# A minibinder against a DUF3047 protein from Rhodoferax

The starting design is a 63-residue minibinder that pairs its strands with those of a DUF3047 domain-containing protein from Rhodoferax.

Starting design: MKPPYMERKPNGELVPRSSSADGKNLALVYDFETGKLELYFYNPKTGFPKKVPEKDRKKYWRQ

Target, possibly a single domain of the protein: ASPPANLRLSWRWRLDEGLKGTDLSTRKGDDSPLKVCVLFDMPLEKLGLIARNLLRLARAASDEKLPSATLCYVWDDKLSTETLLPNAYTDRVRLIVVTSGKAAALGQWVAQTRDVAADFRRAFGDESDSLPPVMAVLVGGDADNTGGDSLGYVDNLSFTP

This is the structural model for those sequences.
Amino acid sequence: ASPPANLRLSWRWRLDEGLKGTDLSTRKGDDSPLKVCVLFDMPLEKLGLIARNLLRLARAASDEKLPSATLCYVWDDKLSTETLLPNAYTDRVRLIVVTSGKAAALGQWVAQTRDVAADFRRAFGDESDSLPPVMAVLVGGDADNTGGDSLGYVDNLSFTP
Amino acid sequence: MKPPYMERKPNGELVPRSSSADGKNLALVYDFETGKLELYFYNPKTGFPKKVPEKDRKKYWRQ
């Protein structure tokens, strides 16, 4: 079924073992122990020419329907909540810090509810003023740049209009 | 360093345990078209998920 124009995404998460040495503004530190990402199929004509052509090639080489824009809600130790930044490797992924280690303790569940349309406009409004089709929601964590281990949990993931 | 894996607790909780041991990141992805929640590799440098082949799921899924 098609997502509604006003998609609310809700979940809760808990971080038991965090990462050390992260810095989302750099490639070397670009890890987040917990993330929830929304993958969009933004029309290719709204992408810059280089990004569009790279995506066409990647889609041609892949069995997967690859997103053209991804918004990730992240847990980060250092940055304040509501910090918005591009991913260190690609502007096709943009991040909003929604739980900060400054404010949230390990081992405790934190609930999040996001207005995805509003967050998309905030993150990608330079490219599109309307919410494109949502392809998928992704739950994960990264440790490939800092070399550490993390342990966290996400539950109660739900979509409400 | 432990290899990456995912597990589901008996109460339905999703457990993303991330590790850099083989350079792979795991994710659970809910696909709106199919309505399925499945295990994927995630490439943070591109933002592209790639489905873990069904034959390999047990390798990365514990519990």

Binder strand 2 forms backbone hydrogen bonds with target Ser150 and Val154, while strand 3 and the following loop do so with target Val139, Val137 and Met135. Farther along, binder Phe48 rests in a hydrophobic patch. All structures and outcomes described here are computed, and none has been checked by experiment. Each step edits the running best, which is initially the starting design.

## The paired strands and the target's acidic loop

Step 1 makes N25F and L28V. Binder Asn25 hydrogen-bonds to target Asp144 and the Ala143 backbone, and binder Leu28 pairs with target Val139. The result is predicted to bind far worse. Val28 keeps the backbone pairing, but Phe25 lies against the loop without hydrogen bonds. Replacing an amide with a nonpolar ring beside aspartates is a likely cost, though L28V may contribute.

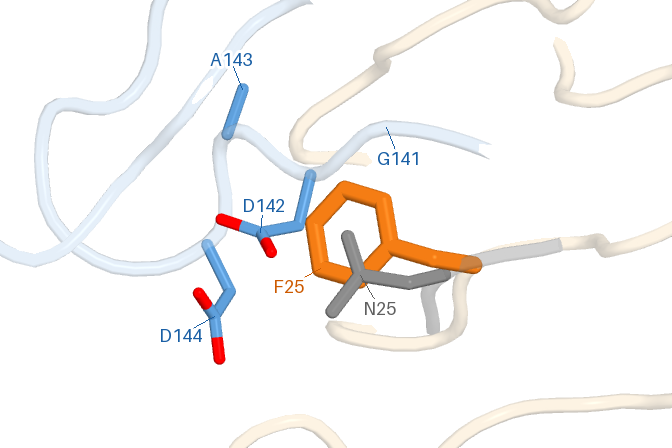
N25F, with the old side chain in gray, the new one in orange, and target Asp142, Ala143 and Asp144 in blue. Each close-up shows one of several predicted models, with close polar atoms joined by dashes; the text counts only contacts that most of the models share.

Step 2 combines S18H and Y42F. Binder Ser18 bonds to the backbones of target Gly141 and Ser150, while binder Tyr42 touches target Lys35 and Leu138. The pair is computed to be unfavorable. His18 retains the bonds, but Phe42 loses target Lys35, and binder Pro16 and Ser20 also lose contacts. The larger histidine may displace its neighbors.

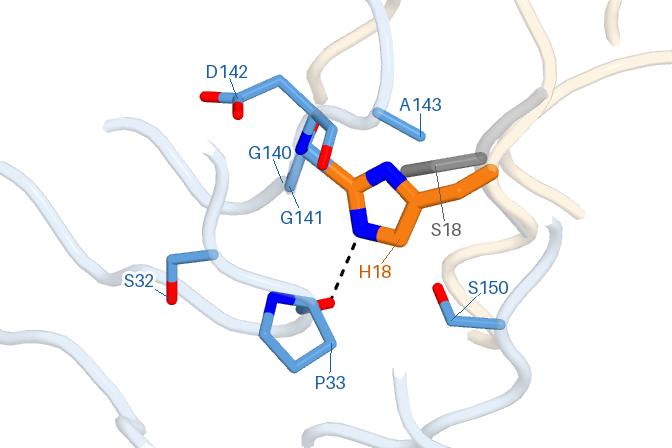
S18H beside target Gly141, Asp142 and Ser150.

Step 3 tries K9F and L28M. Binder Lys9 only grazes target Tyr153, and binder Leu28 is backbone-paired with target Val139. Predicted binding is about the same, so the starting design stays. Phe9 finds no lasting partner and strand 2 loses backbone bonds, while Met28 preserves its pairing. The contacts do not explain why the losses cost so little.

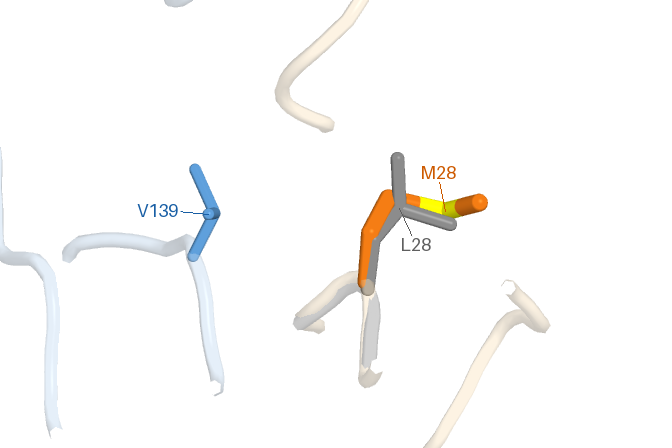
L28M next to target Val139.

Step 4 makes K9R and E13T. Binder Lys9 skims target Tyr153, and binder Glu13 touches target Trp109 and the similarly charged Asp155. This design is predicted to bind better and becomes the running best. Arg9 and Thr13 both settle against target Tyr153, with Thr13 still reaching target Asp155. Relief of charge repulsion is a plausible reason, although neither edit is tested alone.

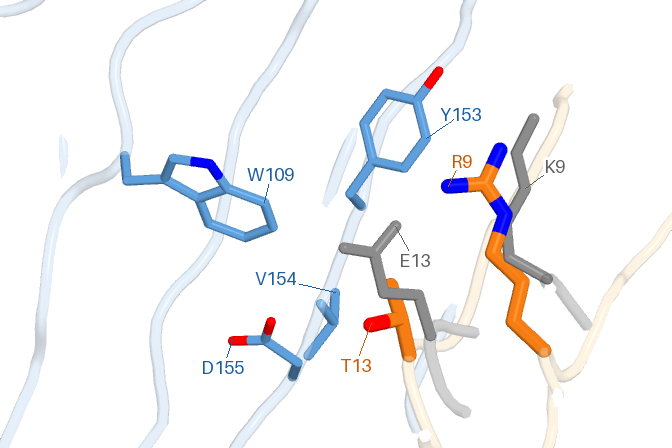
E13T and K9R near target Trp109, Tyr153 and Asp155.

## The hydrophobic surfaces around target Phe159, Leu66 and Leu138

Step 5 introduces F32L and Y40M. Binder Phe32 contacts target Pro3, Val134, Met135, Val137 and Phe159, whereas binder Tyr40 hardly reaches target Glu64. The edits are computed to be favorable, and both are carried forward. Leu32 keeps target Val134, Met135 and Phe159, and Met40 now leans on target Glu64. Slimmer side chains may fit these surfaces more comfortably than rings.

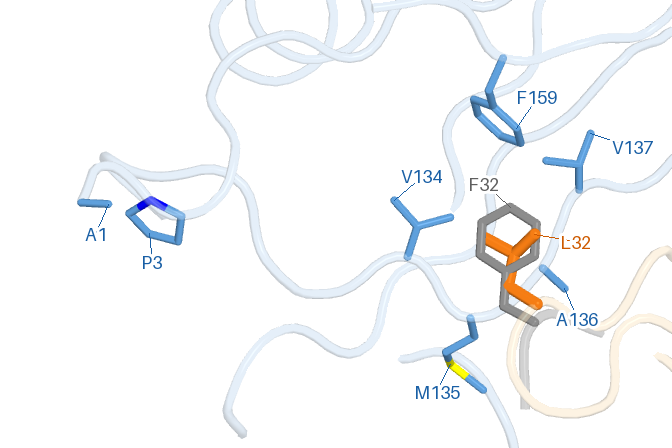
F32L among target Val134, Met135, Val137 and Phe159.

Step 6 pairs D31I with F48K. Binder Asp31 brushes target Met135 and Ala136, while binder Phe48 nestles among target Leu55, Ala58, Leu66 and Pro67. The variant is a poorer predicted binder. Ile31 remains peripheral, and Lys48 retains only target Leu66. A flexible, charged side chain probably cannot cover this nonpolar patch as the ring does.

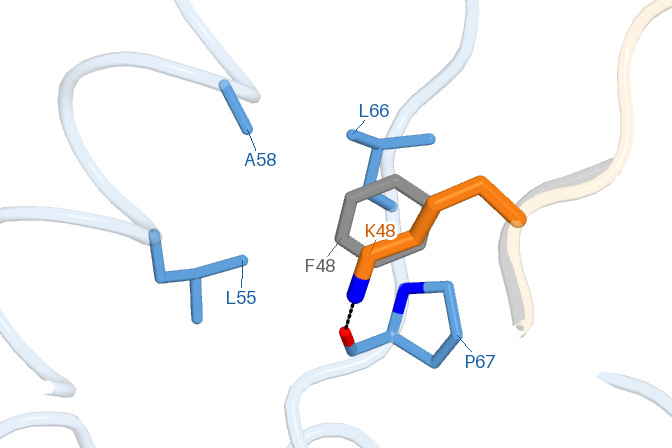
F48K with target Leu55, Ala58, Leu66 and Pro67.

Step 7 makes M6S and V29F. Binder Met6 lightly touches target Val139 and Gly140, and binder Val29 sits against target Leu138. The design is predicted to bind worse. Ser6 has no consistent contact, Phe29 switches to target Leu39, and binder Pro16 loses its pairing with target Gly152. The ring may be too bulky here, or serine may support the binder's fold less well.

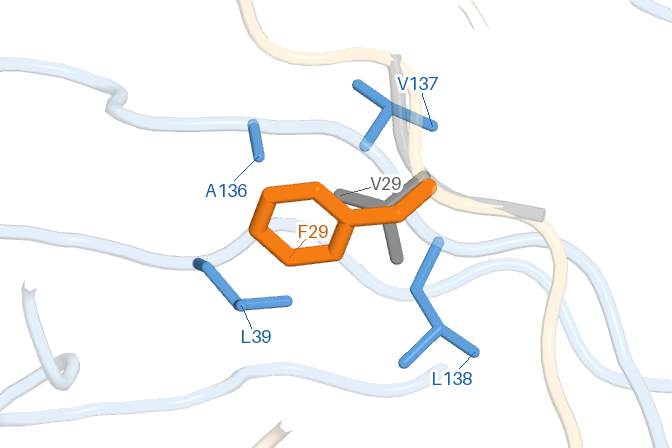
V29F near target Leu39 and Leu138.

## Around target Leu151, Tyr153 and Val139

Step 8 tries R17A and L26Y. Binder Arg17 forms salt bridges with target Glu17 and Asp149 and lies along target Leu151. Binder Leu26 just reaches target Gly140 and Gly141. The combination is computed to be strongly unfavorable. Both new residues merely graze target Gly141, and strand 2 loses hydrogen bonds. Removing the salt bridges probably matters, but tyrosine could also disturb the fold.

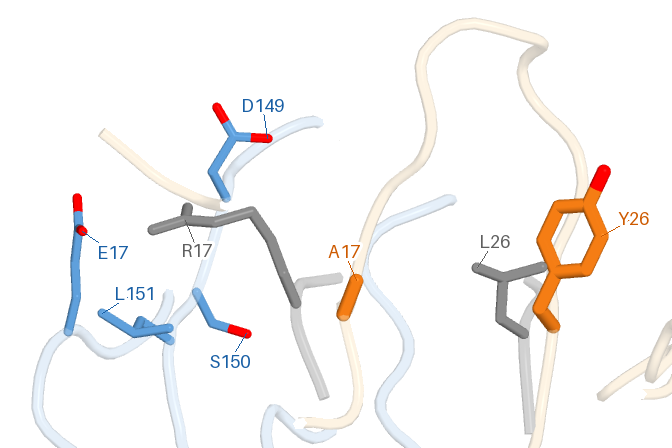
R17A and L26Y, shown with target Glu17, Asp149 and Leu151.

Step 9 combines Y5M with the reversion R9K. Binder Tyr5 has a faint contact with target Leu151, and binder Arg9 rests on target Tyr153. This is a poorer predicted binder. Met5 has no stable target contact, Lys9 only skims the tyrosine, and binder Arg17 loses its bridge to target Glu17. Strand 1 may therefore help position strand 2.

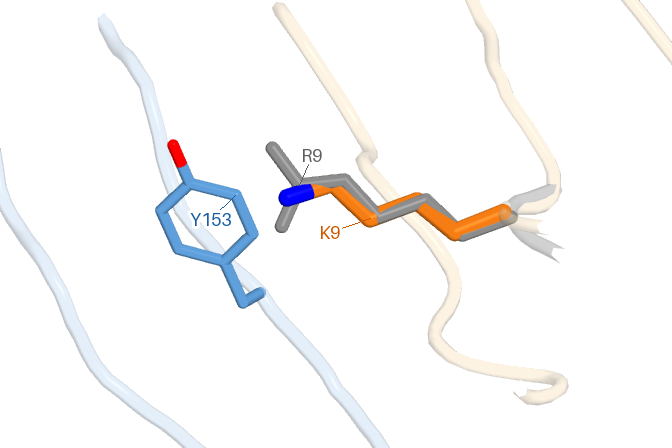
R9K beside target Tyr153.

Step 10 makes L28F and K51Q. Binder Leu28 and Lys51 use their backbones to bond with target Val139 and Glu64, respectively. The edited design is predicted to bind worse. Both positions keep their partners, but strand 2 loses its pairing with target Gly152 and its salt bridge to target Glu17. Crowding by Phe28 is possible, though the local contacts give no clear cause.

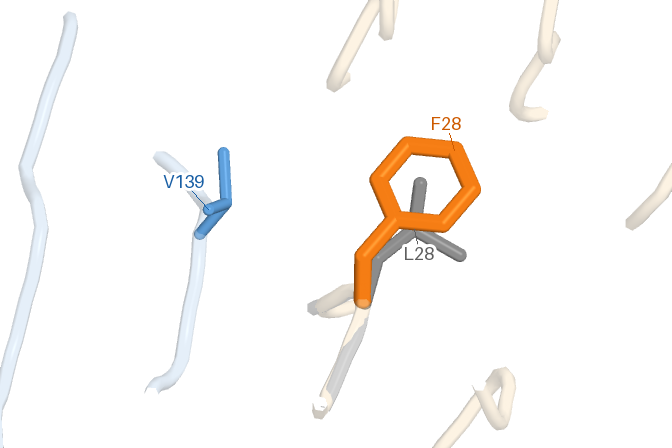
L28F next to target Val139.

Step 11 introduces K2R and P16Q. Binder Lys2 scarcely meets target Asp149, and binder Pro16 pairs with target Gly152. The computed effect is neutral, and neither edit is kept. The Arg2 backbone bonds to target Asp149, and Gln16 adds hydrogen bonds to the backbones of target Pro33 and Gly140. These bonds may only repay the cost of removing water from the polar groups.

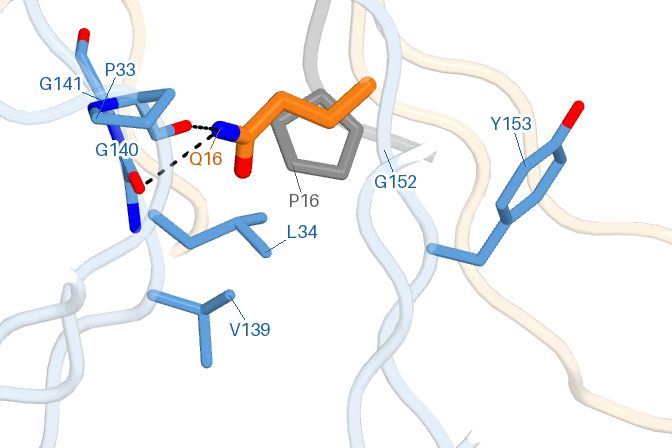
P16Q among target Pro33, Gly140 and Gly152.

Step 12 tries Y5V and M6L. Binder Tyr5 brushes target Leu151, as binder Met6 does target Val139 and Gly140. Together the edits are computed to be unfavorable. Neither replacement stays in touch with the target, and binder Arg17, Asn25 and Phe48 all lose contacts. As in steps 7 and 9, this part of strand 1 seems to support the interface indirectly.

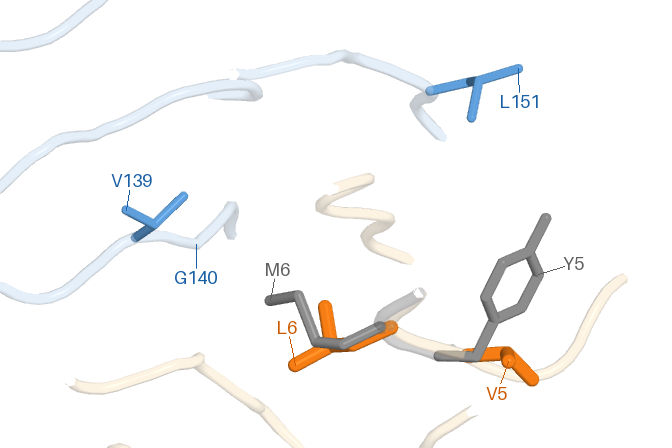
M6L and Y5V with target Val139, Gly140 and Leu151.

Step 13 makes P16I and Y30K. Binder Pro16 is backbone-paired with target Gly152, and binder Tyr30 with target Val137. The result is a better predicted binder and the new running best. Both pairings persist, Ile16 meets target Gly140, and binder Asp31 gains a salt bridge to target Lys65. Isoleucine favors strands and has the backbone NH that proline lacks, which may help. Glutamine also has that NH yet brings no predicted gain in step 11, so nonpolar packing or Lys30 may make the difference.

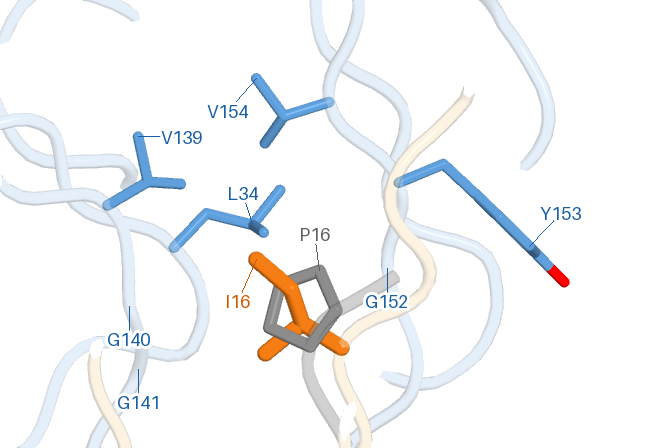
P16I among target Val139, Gly140, Gly152 and Val154.

## Strand 2 and the surrounding polar rim

Step 14 combines L14D and K45M. Binder Leu14 touches target Val139 and pairs with target Val154, while binder Lys45 lies against target Tyr89. Predicted binding is essentially unchanged, and the running best stands. Asp14 loses the side-chain contact but keeps the pairing, and Met45 stays on the tyrosine. Position 14 appears to contribute mainly through its backbone.

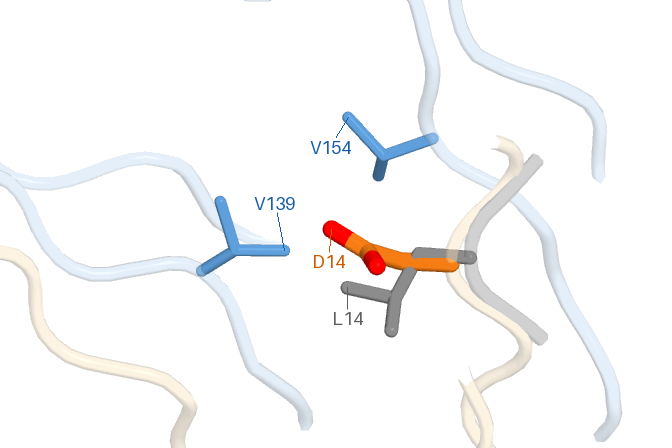
L14D beside target Val139 and Val154.

Step 15 pairs T13F with S18H. Binder Thr13 touches target Tyr153 and hydrogen-bonds to target Asp155, while binder Ser18 bonds to target Gly141 and Ser150. The variant is predicted to bind worse. Both larger residues reach more of the target, but the bond to Asp155 disappears, and binder Arg9 and Ile16 lose contacts. Together with step 2, this suggests limited room at position 18.

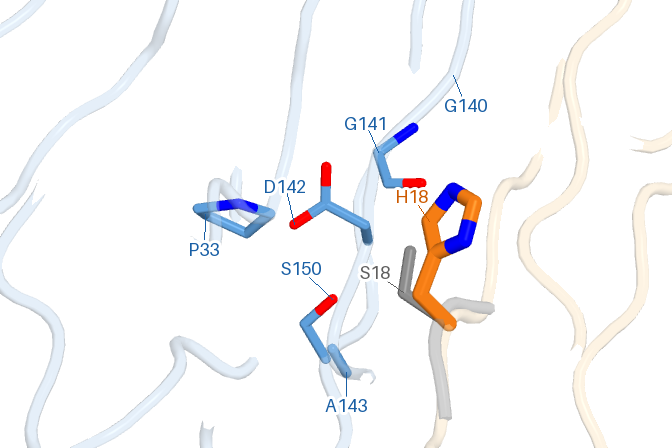
S18H near target Gly140, Gly141, Asp142 and Ser150.

Step 16 makes L14W and L26E. Binder Leu14 contacts target Val139 and Val154, and binder Leu26 grazes target Val139 through Gly141. This is a far poorer predicted binder. Trp14 keeps only its backbone pairing, Glu26 makes little contact, and binder Asn25 loses its bond to target Ala143. These modest changes do not explain so large a drop. Since step 8 also replaces Leu26, that leucine may have a structural role, although tryptophan's bulk could matter too.

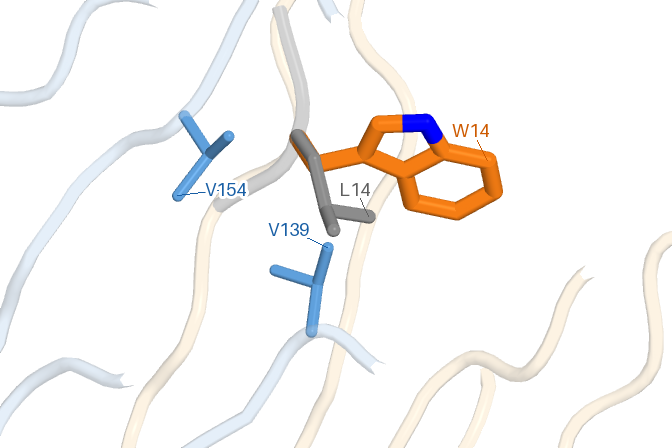
L14W beside target Val139 and Val154.

Step 17 tries S20I and P44H. Binder Ser20 bonds to the backbones of target Gly147 and Gly148, and binder Pro44 touches target Asp142. The pair is computed to be neutral and is not kept. Ile20 trades its bonds for packing against target Asp144 and Gly147, while His44 bonds to target Asp30, Asp144 and Asn87. Gains in one loop may offset losses in the other.

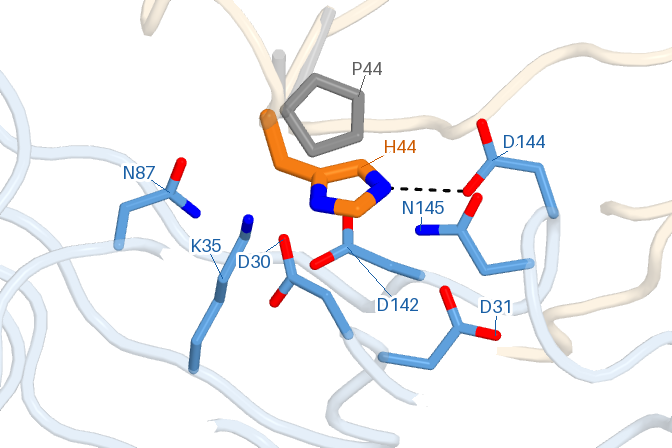
P44H among target Asp30, Asn87, Asp142 and Asp144.

Step 18 reverses charges with R9E and E33R. Binder Arg9 leans on target Tyr153, and binder Glu33 forms a salt bridge with target Lys65. The design is predicted to bind about as well as the running best, which stays. Glu9 hardly reaches the tyrosine, Arg33 puts positive charge beside the lysine, and binder Asp31 also loses its bridge. These interactions seem to count for little, perhaps because water screens the charges.

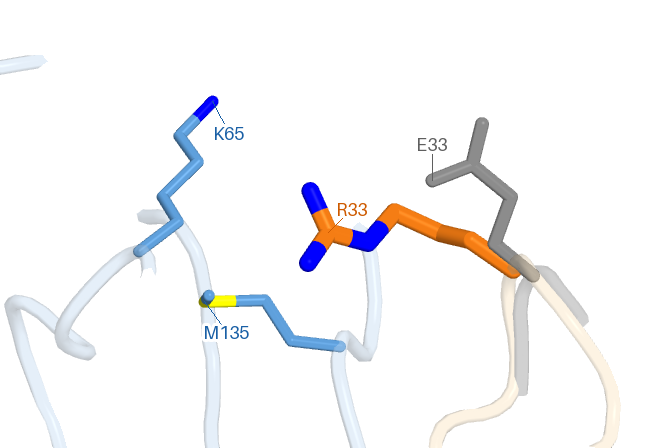
E33R near target Lys65 and Met135.

Step 19 makes V15I and Y42F. Binder Val15 contacts target Tyr153, and binder Tyr42 contacts target Lys35 and Leu138. Predicted binding holds level, and neither edit is adopted. Both replacements keep the same partners. The tyrosine hydroxyl thus looks dispensable, which points to S18H as the likelier cost in step 2.

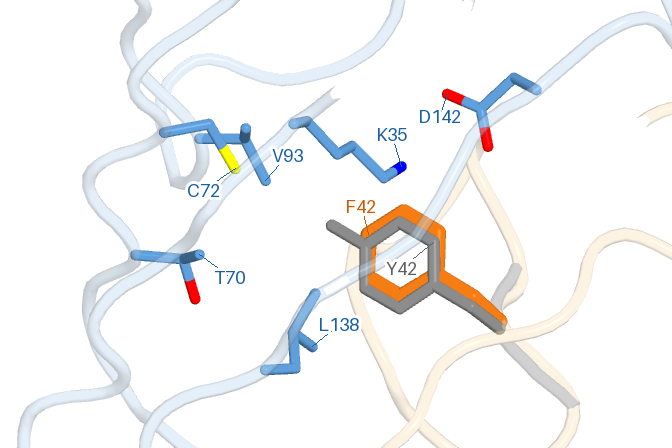
Y42F with target Lys35 and Leu138.

## What this target wants from a binder

The overall best design comes from step 13 and carries K9R, E13T, P16I, Y30K, F32L and Y40M. It is predicted to bind far better than the start, and its interface is modelled with confidence.

Final design: MKPPYMERRPNGTLVIRSSSADGKNLALVKDLETGKLELMFYNPKTGFPKKVPEKDRKKYWRQ

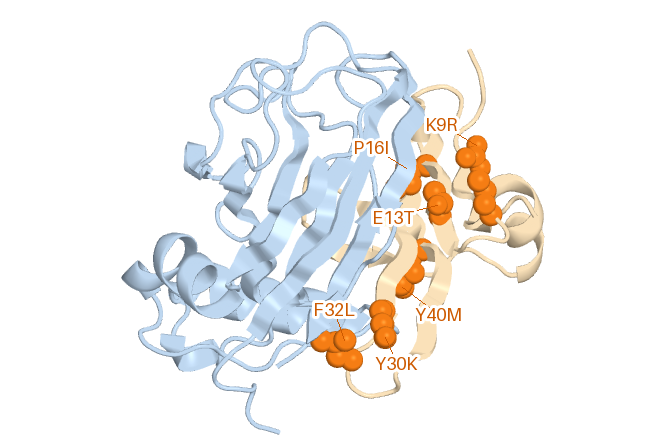
The final complex, with the target in pale blue, the binder in pale orange and side chains that differ from the start as orange spheres.

The predictions favor backbone pairing through binder positions 14, 16, 18, 28, 30 and 32. On that framework they favor aliphatic side chains such as Ile16, Val29, Leu32 and Met40, with aromatic Phe48 covering the patch around target Leu66. The preferred polar residues are a neutral Thr13 beside target Asp155, a positive Arg17 facing target Glu17 and Asp149, and compact hydrogen bonders at binder positions 18 and 25. Because the edits come in pairs, each preference is an inference.

The predictions argue against rings at binder positions 18, 25 and 29, and against lysine at 48. They also favor keeping binder Tyr5, Met6 and especially Leu26, despite their scant contact with the target. Extra hydrogen bonds or salt bridges at the rim are no guarantee of better predicted binding.